# Editing a nanobody against a Streptomyces winged helix-turn-helix transcriptional regulator

The target is a winged helix-turn-helix transcriptional regulator from Streptomyces.

Target sequence: MGDKWSLPVLSSIDPDGARFAELRRNVDGISGRMLTATLRNLEQDGLVTRVVRPTAPPQVDYRLTSNGRALLSAIDCLAVRYADHYEGSPAVEPAIEPGVESEPDPTGP

Starting nanobody, numbered sequentially rather than by an antibody scheme: QVQLVESGGALVQPGGSLRLSCAASGFPVRIMDPRWYRQAPGKEREWVAGMNAADGSTSYEDSVKGRFTISRDDARNTVYLQMNSLKPEDTAVYYCNVKLYDSYWGQGTQVTVSS

A model of the two together, with the target as the first chain:
Amino acid sequence: MGDKWSLPVLSSIDPDGARFAELRRNVDGISGRMLTATLRNLEQDGLVTRVVRPTAPPQVDYRLTSNGRALLSAIDCLAVRYADHYEGSPAVEPAIEPGVESEPDPTGP
Amino acid sequence: QVQLVESGGALVQPGGSLRLSCAASGFPVRIMDPRWYRQAPGKEREWVAGMNAADGSTSYEDSVKGRFTISRDDARNTVYLQMNSLKPEDTAVYYCNVKLYDSYWGQGTQVTVSS
Repeated sequence: MGDKWSLPVLSSIDPDGARFAELRRNVDGISGRMLTATLRNLEQDGLVTRVVRPTAPPQVDYRLTSNGRALLSAIDCLAVRYADHYEGSPAVEPAIEPGVESEPDPTGP
Repeated sequence: QVQLVESGGALVQPGGSLRLSCAASGFPVRIMDPRWYRQAPGKEREWVAGMNAADGSTSYEDSVKGRFTISRDDARNTVYLQMNSLKPEDTAVYYCNVKLYDSYWGQGTQVTVSS
């Protein structure tokens, strides 16, 4: 998927999953509309799956598929090789404090 | 594949100190953002400390500021958490985490602070 939010959104999904509100908060500059569209596209591409937990209220988690995780791992391998060949290059800048908070998904079913 | 192995968890008295280690293999920690999390019994996992790979700056959860220090040894490919002035509320399983585009977790090491 080629939209500019696909990689930041994928990268923000921990192996345990993430809620919509967590993703909206952790992906700098993304709107709710763009996040919804990006998650839909990632789901269609088989990189993300949507999991509904039967809680009160119902909780929706977004999780990486095996293909989504494999894509990130491949990108990590390239990033390592880039850093080894071009020391002094800009570092990868993920958030230092990844927010793992339990907020309701505003775009649930 | 990145693998993380934590060690150094022990039983200590209040006011004591421990140093946790997280030995990494697969990728160099110098280009990843190392972090520590902890999970007390019956509670959700919470972030404790992190380091920005690019500039080495550190950040801490309010309850551990001034007591805990995250550091790394790039030659040993190892991340540390120095824990001083330990309190009973610091009792938890401590997890090492490193982040590039994907996020990688260790299995955890138990820290128990009890008289």

Nothing here is measured in a lab: every structure and outcome is a computed prediction.

## Round 1: Leucine in place of Asp102

Q: The binder's Asp102, in CDR3, lies against the target's Leu72, forms a salt bridge with Arg69 and hydrogen-bonds through its backbone to Asp76. What does leucine do here?

A: Predicted binding is stronger, and this becomes the baseline. Leucine keeps the backbone bond and rests against the target's Leu72 and Ser73. The salt bridge goes, as does binder Ser103's bond to target Arg69. Nonpolar contact, with one less negative charge near Asp76, probably outweighs those losses.

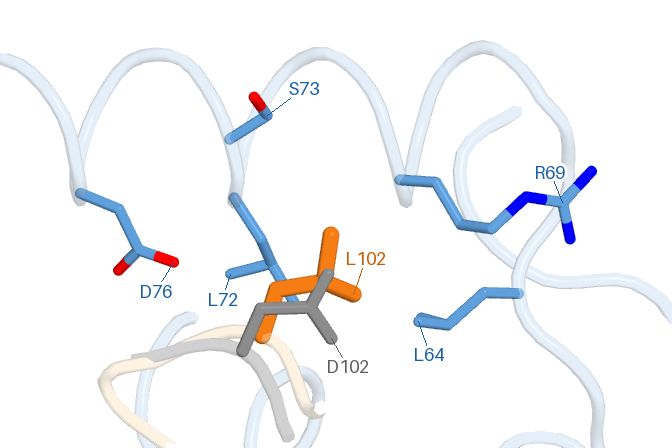
Leucine in place of Asp102 near target Arg69, Leu72, Ser73 and Asp76, with the old side chain gray, the new one orange and target residues blue. These views use one predicted model apiece and draw its polar contacts as dashes; the description keeps to bonds found in a majority of the models.

## Round 2: Aspartate in place of Phe27

Q: In CDR1, Phe27 covers the target's Asp76, Cys77 and Val80. How does a small acidic residue compare?

A: Predicted affinity is essentially unchanged, so the baseline stays. Aspartate reaches only Val80, suggesting that the ring's wider contacts add little.

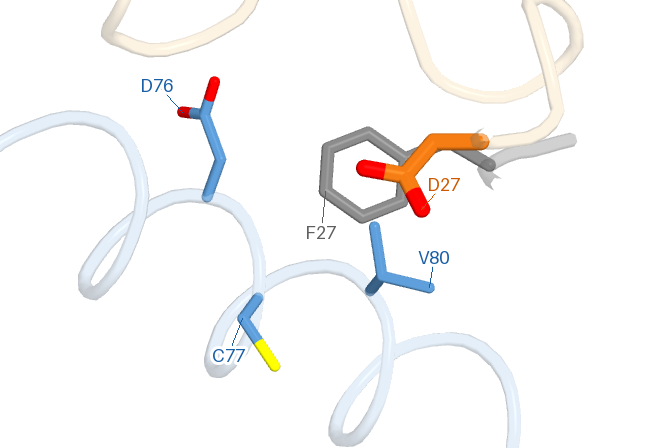
Aspartate in place of Phe27, with target Asp76, Cys77 and Val80.

## Round 3: Tryptophan in place of Ile31, methionine in place of Arg35, leucine in place of Tyr101

Q: The binder's Ile31 touches target Val80, while Arg35 has no stable partner. Binder Tyr101 contacts target Leu7 and Ile75, with backbone bonds to Ser11 and Asp76. What happens when all three change?

A: The combination is computed to be unfavorable and is dropped. Trp31 meets the target's Ala83 and Gly88, and Met35 finds no partner. Leu101 keeps both backbone bonds and touches target Leu72, Ile75 and Asp76, but not Leu7. No single edit can be blamed.

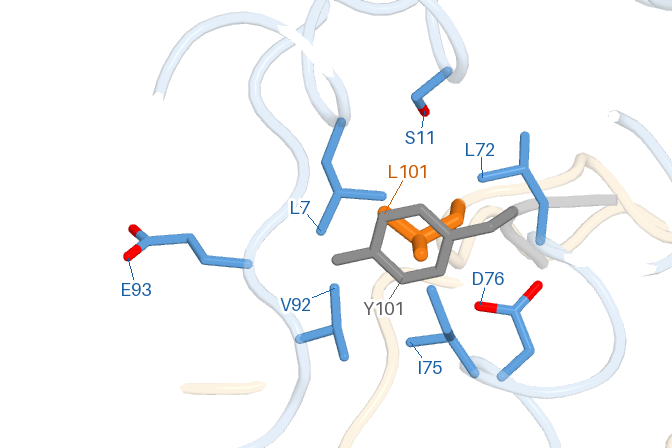
Leucine in place of Tyr101, with target Leu7, Ser11, Leu72, Ile75 and Asp76.

## Round 4: Phenylalanine in place of Tyr104

Q: Tyr104 in CDR3 leans on the target's Asp76 and hydrogen-bonds to it. What follows from removing its hydroxyl?

A: Predicted affinity decreases sharply, and tyrosine stays. The variant has no reliable modelled position on the target. Since only the hydroxyl differs, its bond to Asp76 is probably an anchor.

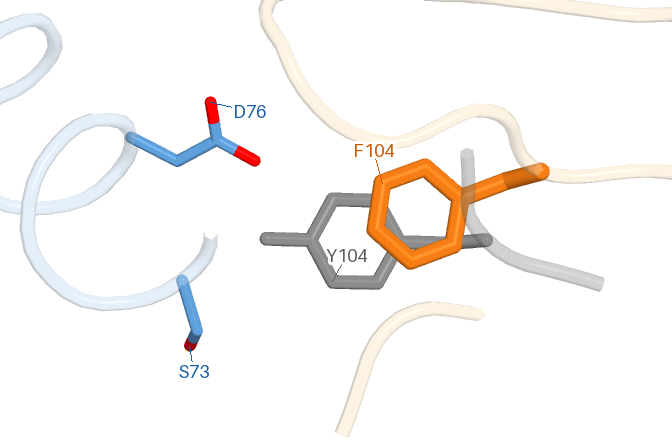
Phenylalanine in place of Tyr104, with target Ser73 and Asp76.

## Round 5: Aspartate in place of Ala54

Q: Ala54 in CDR2 makes no lasting contact with the target. Does a negative charge here matter?

A: The edit is computed to be neutral and is not kept. Aspartate finds no partner either, which likely explains the indifference.

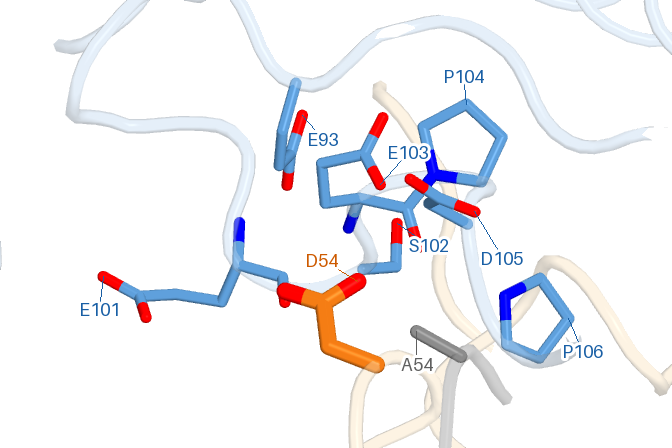
Aspartate in place of Ala54, with target Glu93 and the stretch from Glu101 to Pro106.

## Round 6: Phenylalanine in place of Leu100

Q: Leu100 in CDR3 sits against the target's Asp76. How does an aromatic ring fare there?

A: Predicted binding is weaker, so leucine remains. No dependable binding arrangement emerges, and the ring may simply fit poorly beside the target's helix.

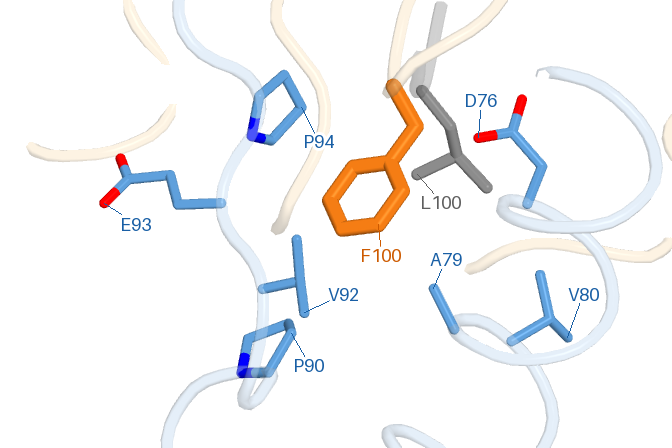
Phenylalanine in place of Leu100, with target Asp76, Ala79 and Val80.

## Round 7: Glycine in place of Ala53

Q: Ala53 in CDR2 has no regular partner on the target. What does removing its methyl group do?

A: Predicted affinity holds about level, and the baseline stands. Glycine also makes no lasting contact, so there is probably little at stake.

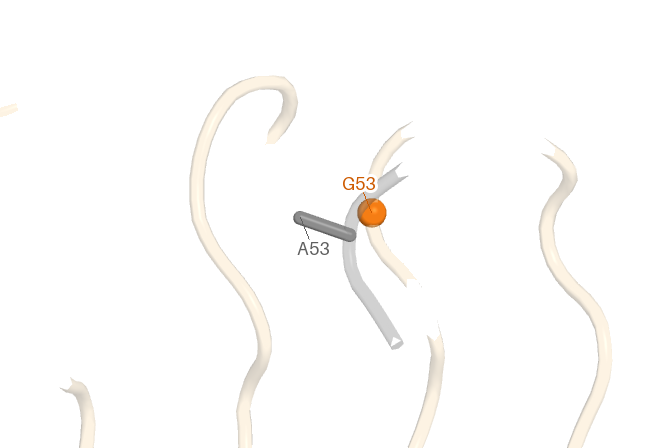
Glycine in place of Ala53, with no target residue close enough to draw.

## Round 8: Tyrosine in place of Met32

Q: Met32 in CDR1 does not consistently touch the target. What changes with tyrosine?

A: Predicted affinity increases, and Tyr32 joins the baseline. It settles against the target's Val80 as the binder shifts. Binder Ile31 leaves that valine, and Phe27 leaves target Asp76 and Cys77. A broad, rigid ring plausibly covers the nonpolar valine well enough to compensate.

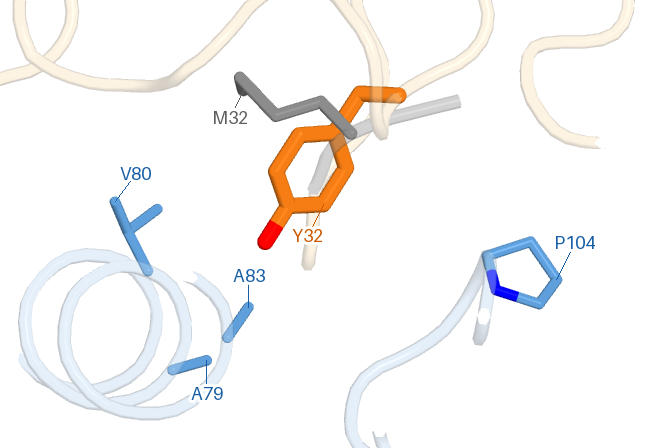
Tyrosine in place of Met32, with target Ala79, Val80 and Ala83.

## Round 9: Asparagine in place of Ile31 and Tyr101, lysine in place of Ser103

Q: The binder's Ile31 now grazes target Ala83, and Ser103 grazes target Pro15. Binder Tyr101 contacts target Leu72, Ile75 and Asp76, with backbone bonds to Ser11 and Asp76. How do these polar replacements fare?

A: Predicted binding is much weaker, and none is kept. The variant cannot be placed with confidence. Losing nonpolar bulk at 101 is a plausible cause, but the edits are not separated.

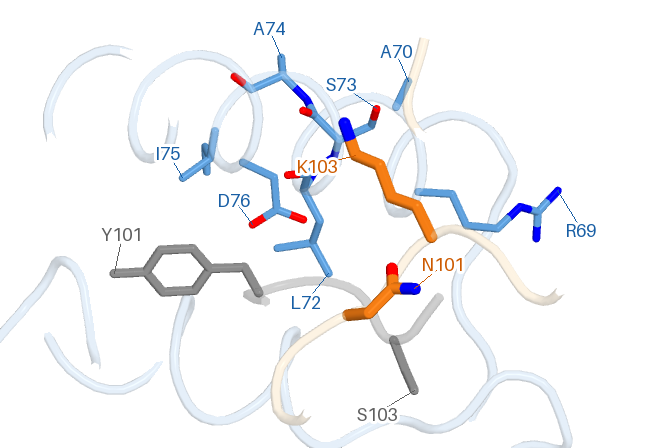
Asparagine in place of Tyr101 and lysine in place of Ser103, overlaid on the baseline's pose near target Arg69, Leu72, Ile75 and Asp76.

## Round 10: Arginine in place of Asn52

Q: Asn52 in CDR2 has no stable target contact. What does a long, positive side chain do?

A: The edit is computed to be unfavorable, leaving the baseline as it is. Arginine reaches Ser102 in the target's tail, and binder Ile31 moves closer to target Ala83. These added contacts do not explain the loss.

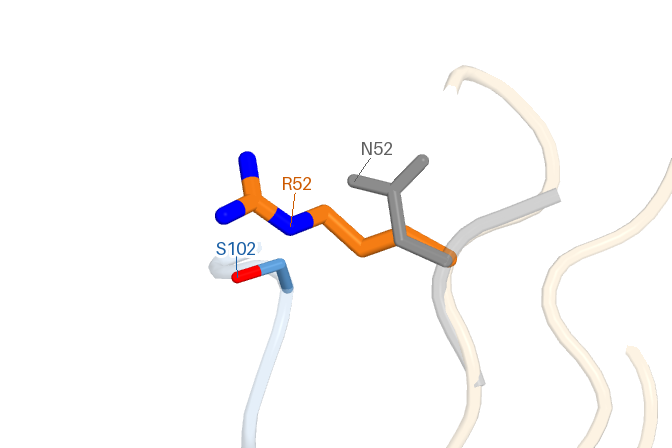
Arginine in place of Asn52 near target Ser102, with the old binder overlaid on the new pose.

## Round 11: Arginine in place of Lys99

Q: Lys99 in CDR3 hydrogen-bonds to both the backbone and side chain of the target's Ser11. Is arginine equivalent?

A: Predicted affinity decreases, so lysine stays. Arginine keeps the bond to Ser11's backbone but trades the other for a salt bridge with target Asp14. Lysine's compact tip seems better matched to the serine.

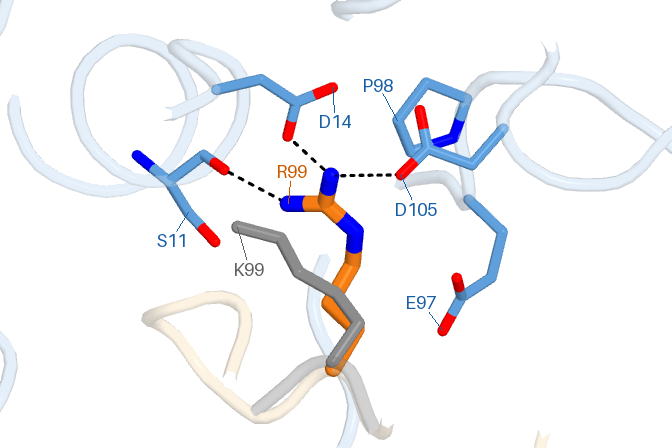
Arginine in place of Lys99 near target Ser11 and Asp14, with the old binder overlaid on the new pose.

## Round 12: Glutamine in place of Leu102

Q: The binder's Leu102 rests on target Leu72 and bonds through its backbone to Asp76. What about a neutral polar side chain?

A: This is computed to be strongly unfavorable and is discarded. Glutamine keeps both contacts and even adds a hydrogen bond to target Ser73. With leucine also ahead of aspartate, this spot appears to favor nonpolar character over polar bonds.

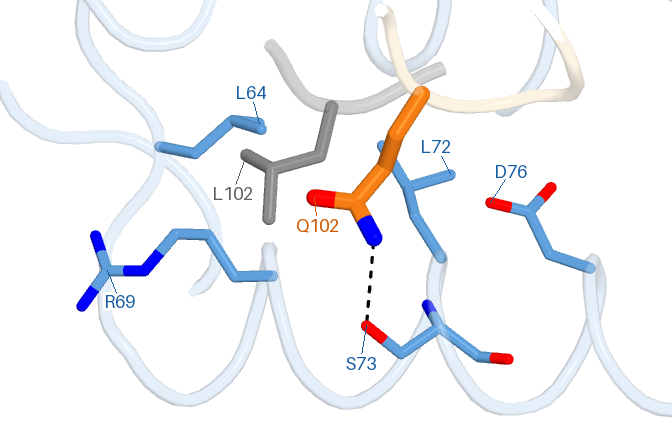
Glutamine in place of Leu102, with target Arg69, Leu72, Ser73 and Asp76.

## Round 13: Histidine in place of Ile31

Q: The binder's Ile31 only brushes target Ala83. How does histidine compare?

A: Predicted binding is weaker, and isoleucine stays. Histidine touches the target's Val80 and hydrogen-bonds to Asp84, but the binder adopts a different pose, which may cost more than those contacts return.

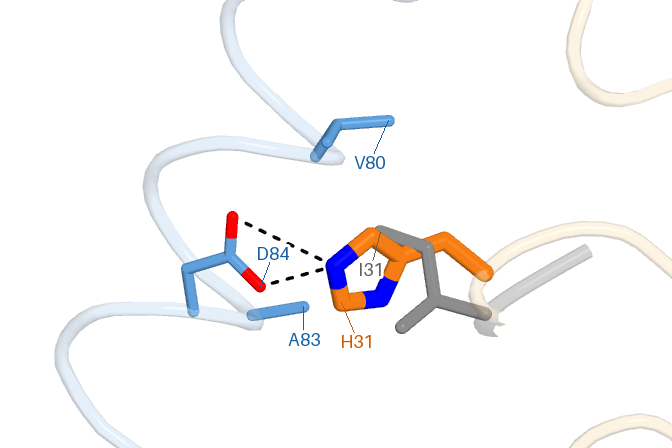
Histidine in place of Ile31 near target Val80, Ala83 and Asp84, with the old binder overlaid on the new pose.

## Round 14: Valine in place of Ser103

Q: Ser103 in CDR3 makes glancing contact with the target's Pro15. What does valine do here?

A: Predicted affinity decreases steeply, and serine is retained. Valine has no lasting target contact, but that hardly explains so large a drop. Its branched side chain might disturb the loop between binder Leu102 and Tyr104.

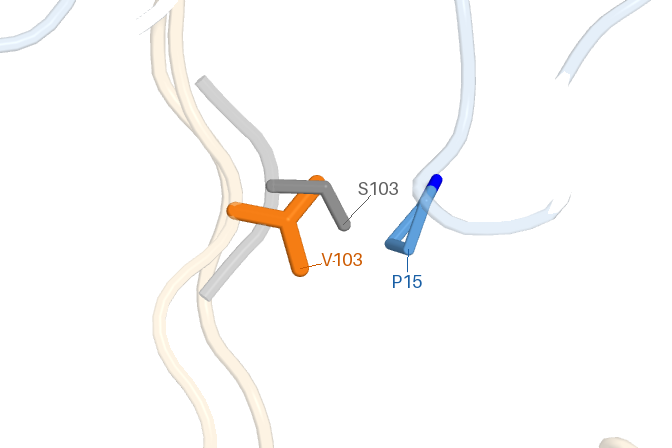
Valine in place of Ser103, with target Pro15.

## Round 15: Phenylalanine in place of Leu100

Q: The binder's Leu100 still contacts target Asp76. How does phenylalanine fare now that the baseline carries Tyr32?

A: Predicted binding is far weaker, and the edit is dropped. Again no trustworthy pose results, strengthening the inference that the ring fits poorly here.

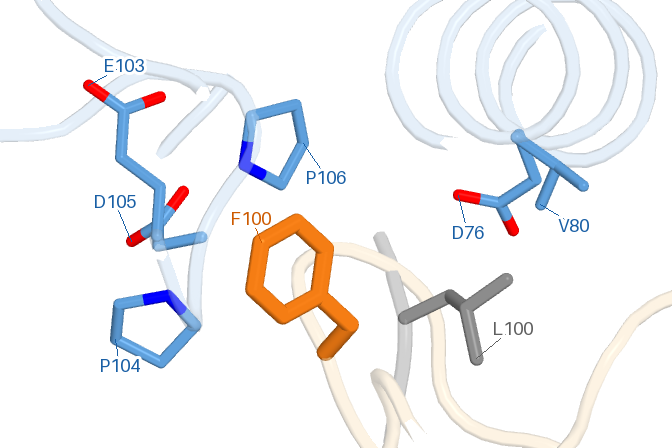
Phenylalanine in place of Leu100, overlaid on the baseline's pose near target Asp76 and Val80.

## Round 16: Methionine in place of Pro34, arginine in place of Asn52, leucine in place of Tyr101

Q: The binder's Pro34 and Asn52 lack stable target contacts. Its Tyr101 touches target Leu72, Ile75 and Asp76, with backbone bonds to Ser11 and Asp76. What do these edits do together?

A: The set is computed to be favorable, and all three enter the baseline. Leu101 preserves tyrosine's contacts and also nestles against target Ser11. Arg52 meets target Ile96, Met34 has no partner, and binder Ile31 draws closer to target Ala83.

No edit earns sole credit. Arg52 alone lowers predicted affinity in round 10, and Leu101 is part of round 3's unfavorable set, so context probably matters.

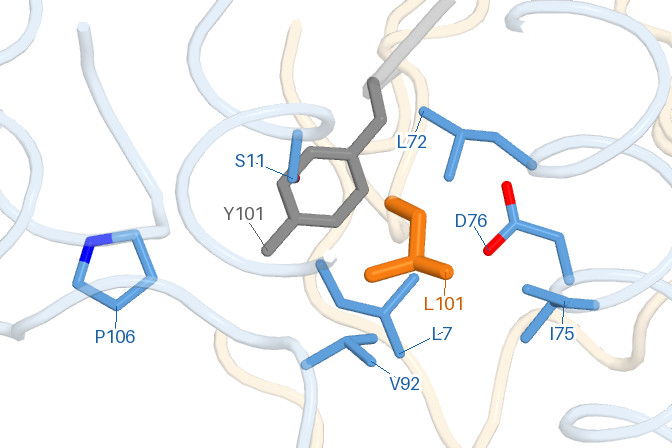
Leucine in place of Tyr101, with target Leu7, Ser11, Leu72, Ile75 and Asp76.

## Round 17: Isoleucine in place of Tyr32, aspartate in place of Ser59, glutamine in place of Leu100

Q: The binder's Tyr32 covers target Val80, Ser59 skims target Thr107 and Gly108, and Leu100 contacts target Asp76. What comes of replacing them?

A: Predicted affinity decreases greatly, so the baseline holds. Ile32 scarcely reaches Val80, and Asp59 meets target Ile96. Gln100 stays against Asp76 and hydrogen-bonds to its backbone. Thinner nonpolar coverage of the helix may be responsible, though no edit is isolated.

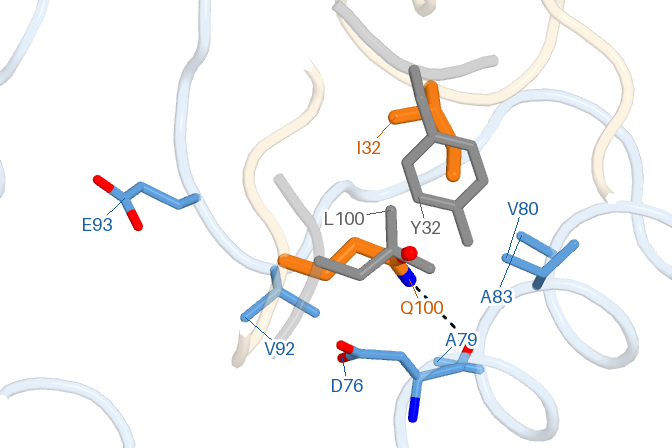
Glutamine in place of Leu100 and isoleucine in place of Tyr32, with target Asp76, Ala79, Val80 and Ala83.

## Round 18: Threonine in place of Ile31, glutamine in place of Arg52, phenylalanine in place of Tyr104

Q: The binder's Ile31 contacts target Ala83 and Gly88, Arg52 lies against target Ile96, and Tyr104 hydrogen-bonds to target Asp76. How does this combination fare?

A: It is computed to be highly unfavorable and is set aside. Thr31, Gln52 and Phe104 only skim the target's Pro90, Pro98 and Asp76, respectively, and binder Pro28 loses target Asp84. Round 4 suggests the missing hydroxyl could be enough, but the other edits may contribute.

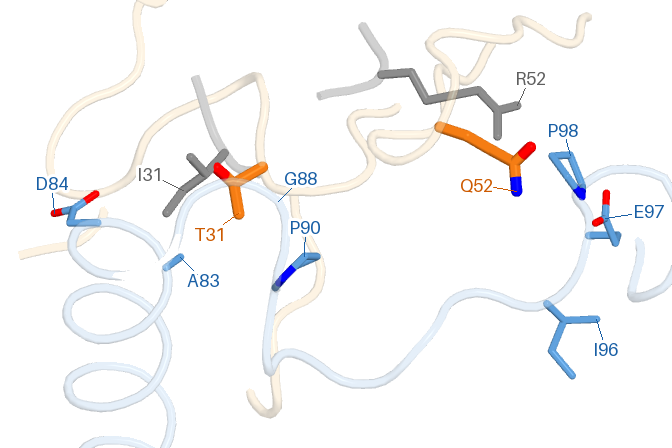
Threonine in place of Ile31 and glutamine in place of Arg52, with target Ala83, Gly88, Pro90, Ile96 and Pro98.

## Round 19: Lysine in place of Ile31

Q: The binder's Ile31 rests against target Ala83 and Gly88. What does a positive charge do here?

A: Predicted binding is about the same, and isoleucine stays. Lysine hydrogen-bonds to Ala83's backbone and forms a salt bridge with target Glu87, apparently an even trade for the lost packing.

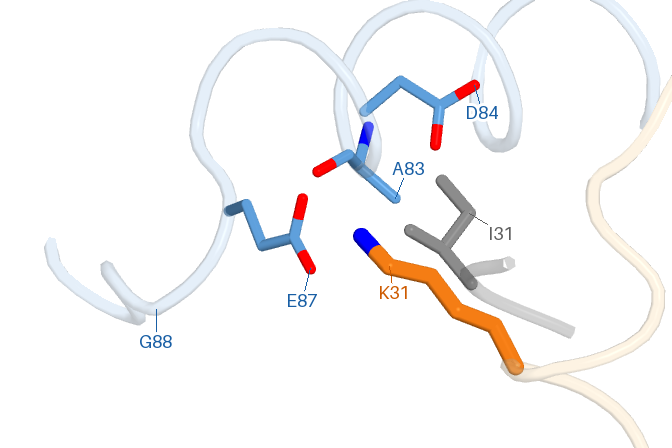
Lysine in place of Ile31, with target Ala83, Asp84, Glu87 and Gly88.

## The best design

The round 16 baseline is the best overall, carrying Tyr32, Met34, Arg52, Leu101 and Leu102. Its predicted binding is much stronger than the starting nanobody's, though the modelled interface is only moderately confident.

Final sequence: QVQLVESGGALVQPGGSLRLSCAASGFPVRIYDMRWYRQAPGKEREWVAGMRAADGSTSYEDSVKGRFTISRDDARNTVYLQMNSLKPEDTAVYYCNVKLLLSYWGQGTQVTVSS

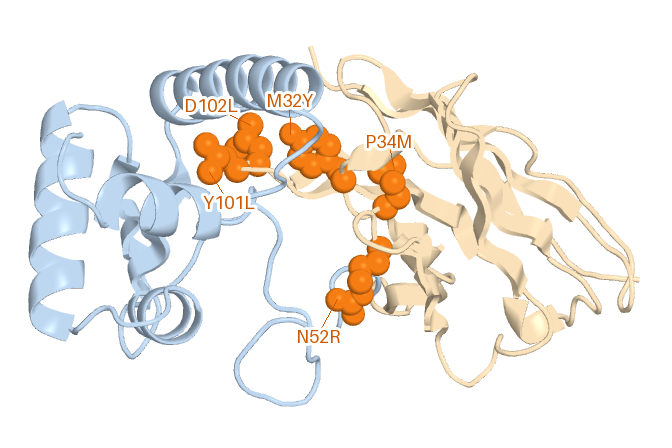
The whole final complex, with the target pale blue, the binder pale orange and side chains that differ from the start as orange spheres.

## What this target wants from a binder

The predictions favor a CDR3 anchored on the target's Ser11 and Asp76. Binder Lys99 bonds to the serine and Tyr104's hydroxyl to the aspartate, while the backbone at 101 bonds to both and that at 102 to Asp76. Around these bonds, the preference is for leucine at 100 and 102, serine at 103, and leucine or tyrosine at 101 against target Leu72 and Ile75.

In CDR1, the predictions favor tyrosine at 32 over target Val80, and the binder's Arg30 keeps a salt bridge with target Asp84. Position 31 accepts isoleucine or lysine, while 27, 53 and 54 tolerate the edits tried. Binder Arg35, Trp47 and Arg52 touch the target's tail, but no round shows that those contacts help by themselves.

The predictions argue against phenylalanine at 100 or 104, aspartate or glutamine at 102, valine at 103, arginine at 99 and histidine at 31. They also caution against trusting a new hydrogen bond or salt bridge: several appear here in designs whose predicted affinity is no higher, or lower.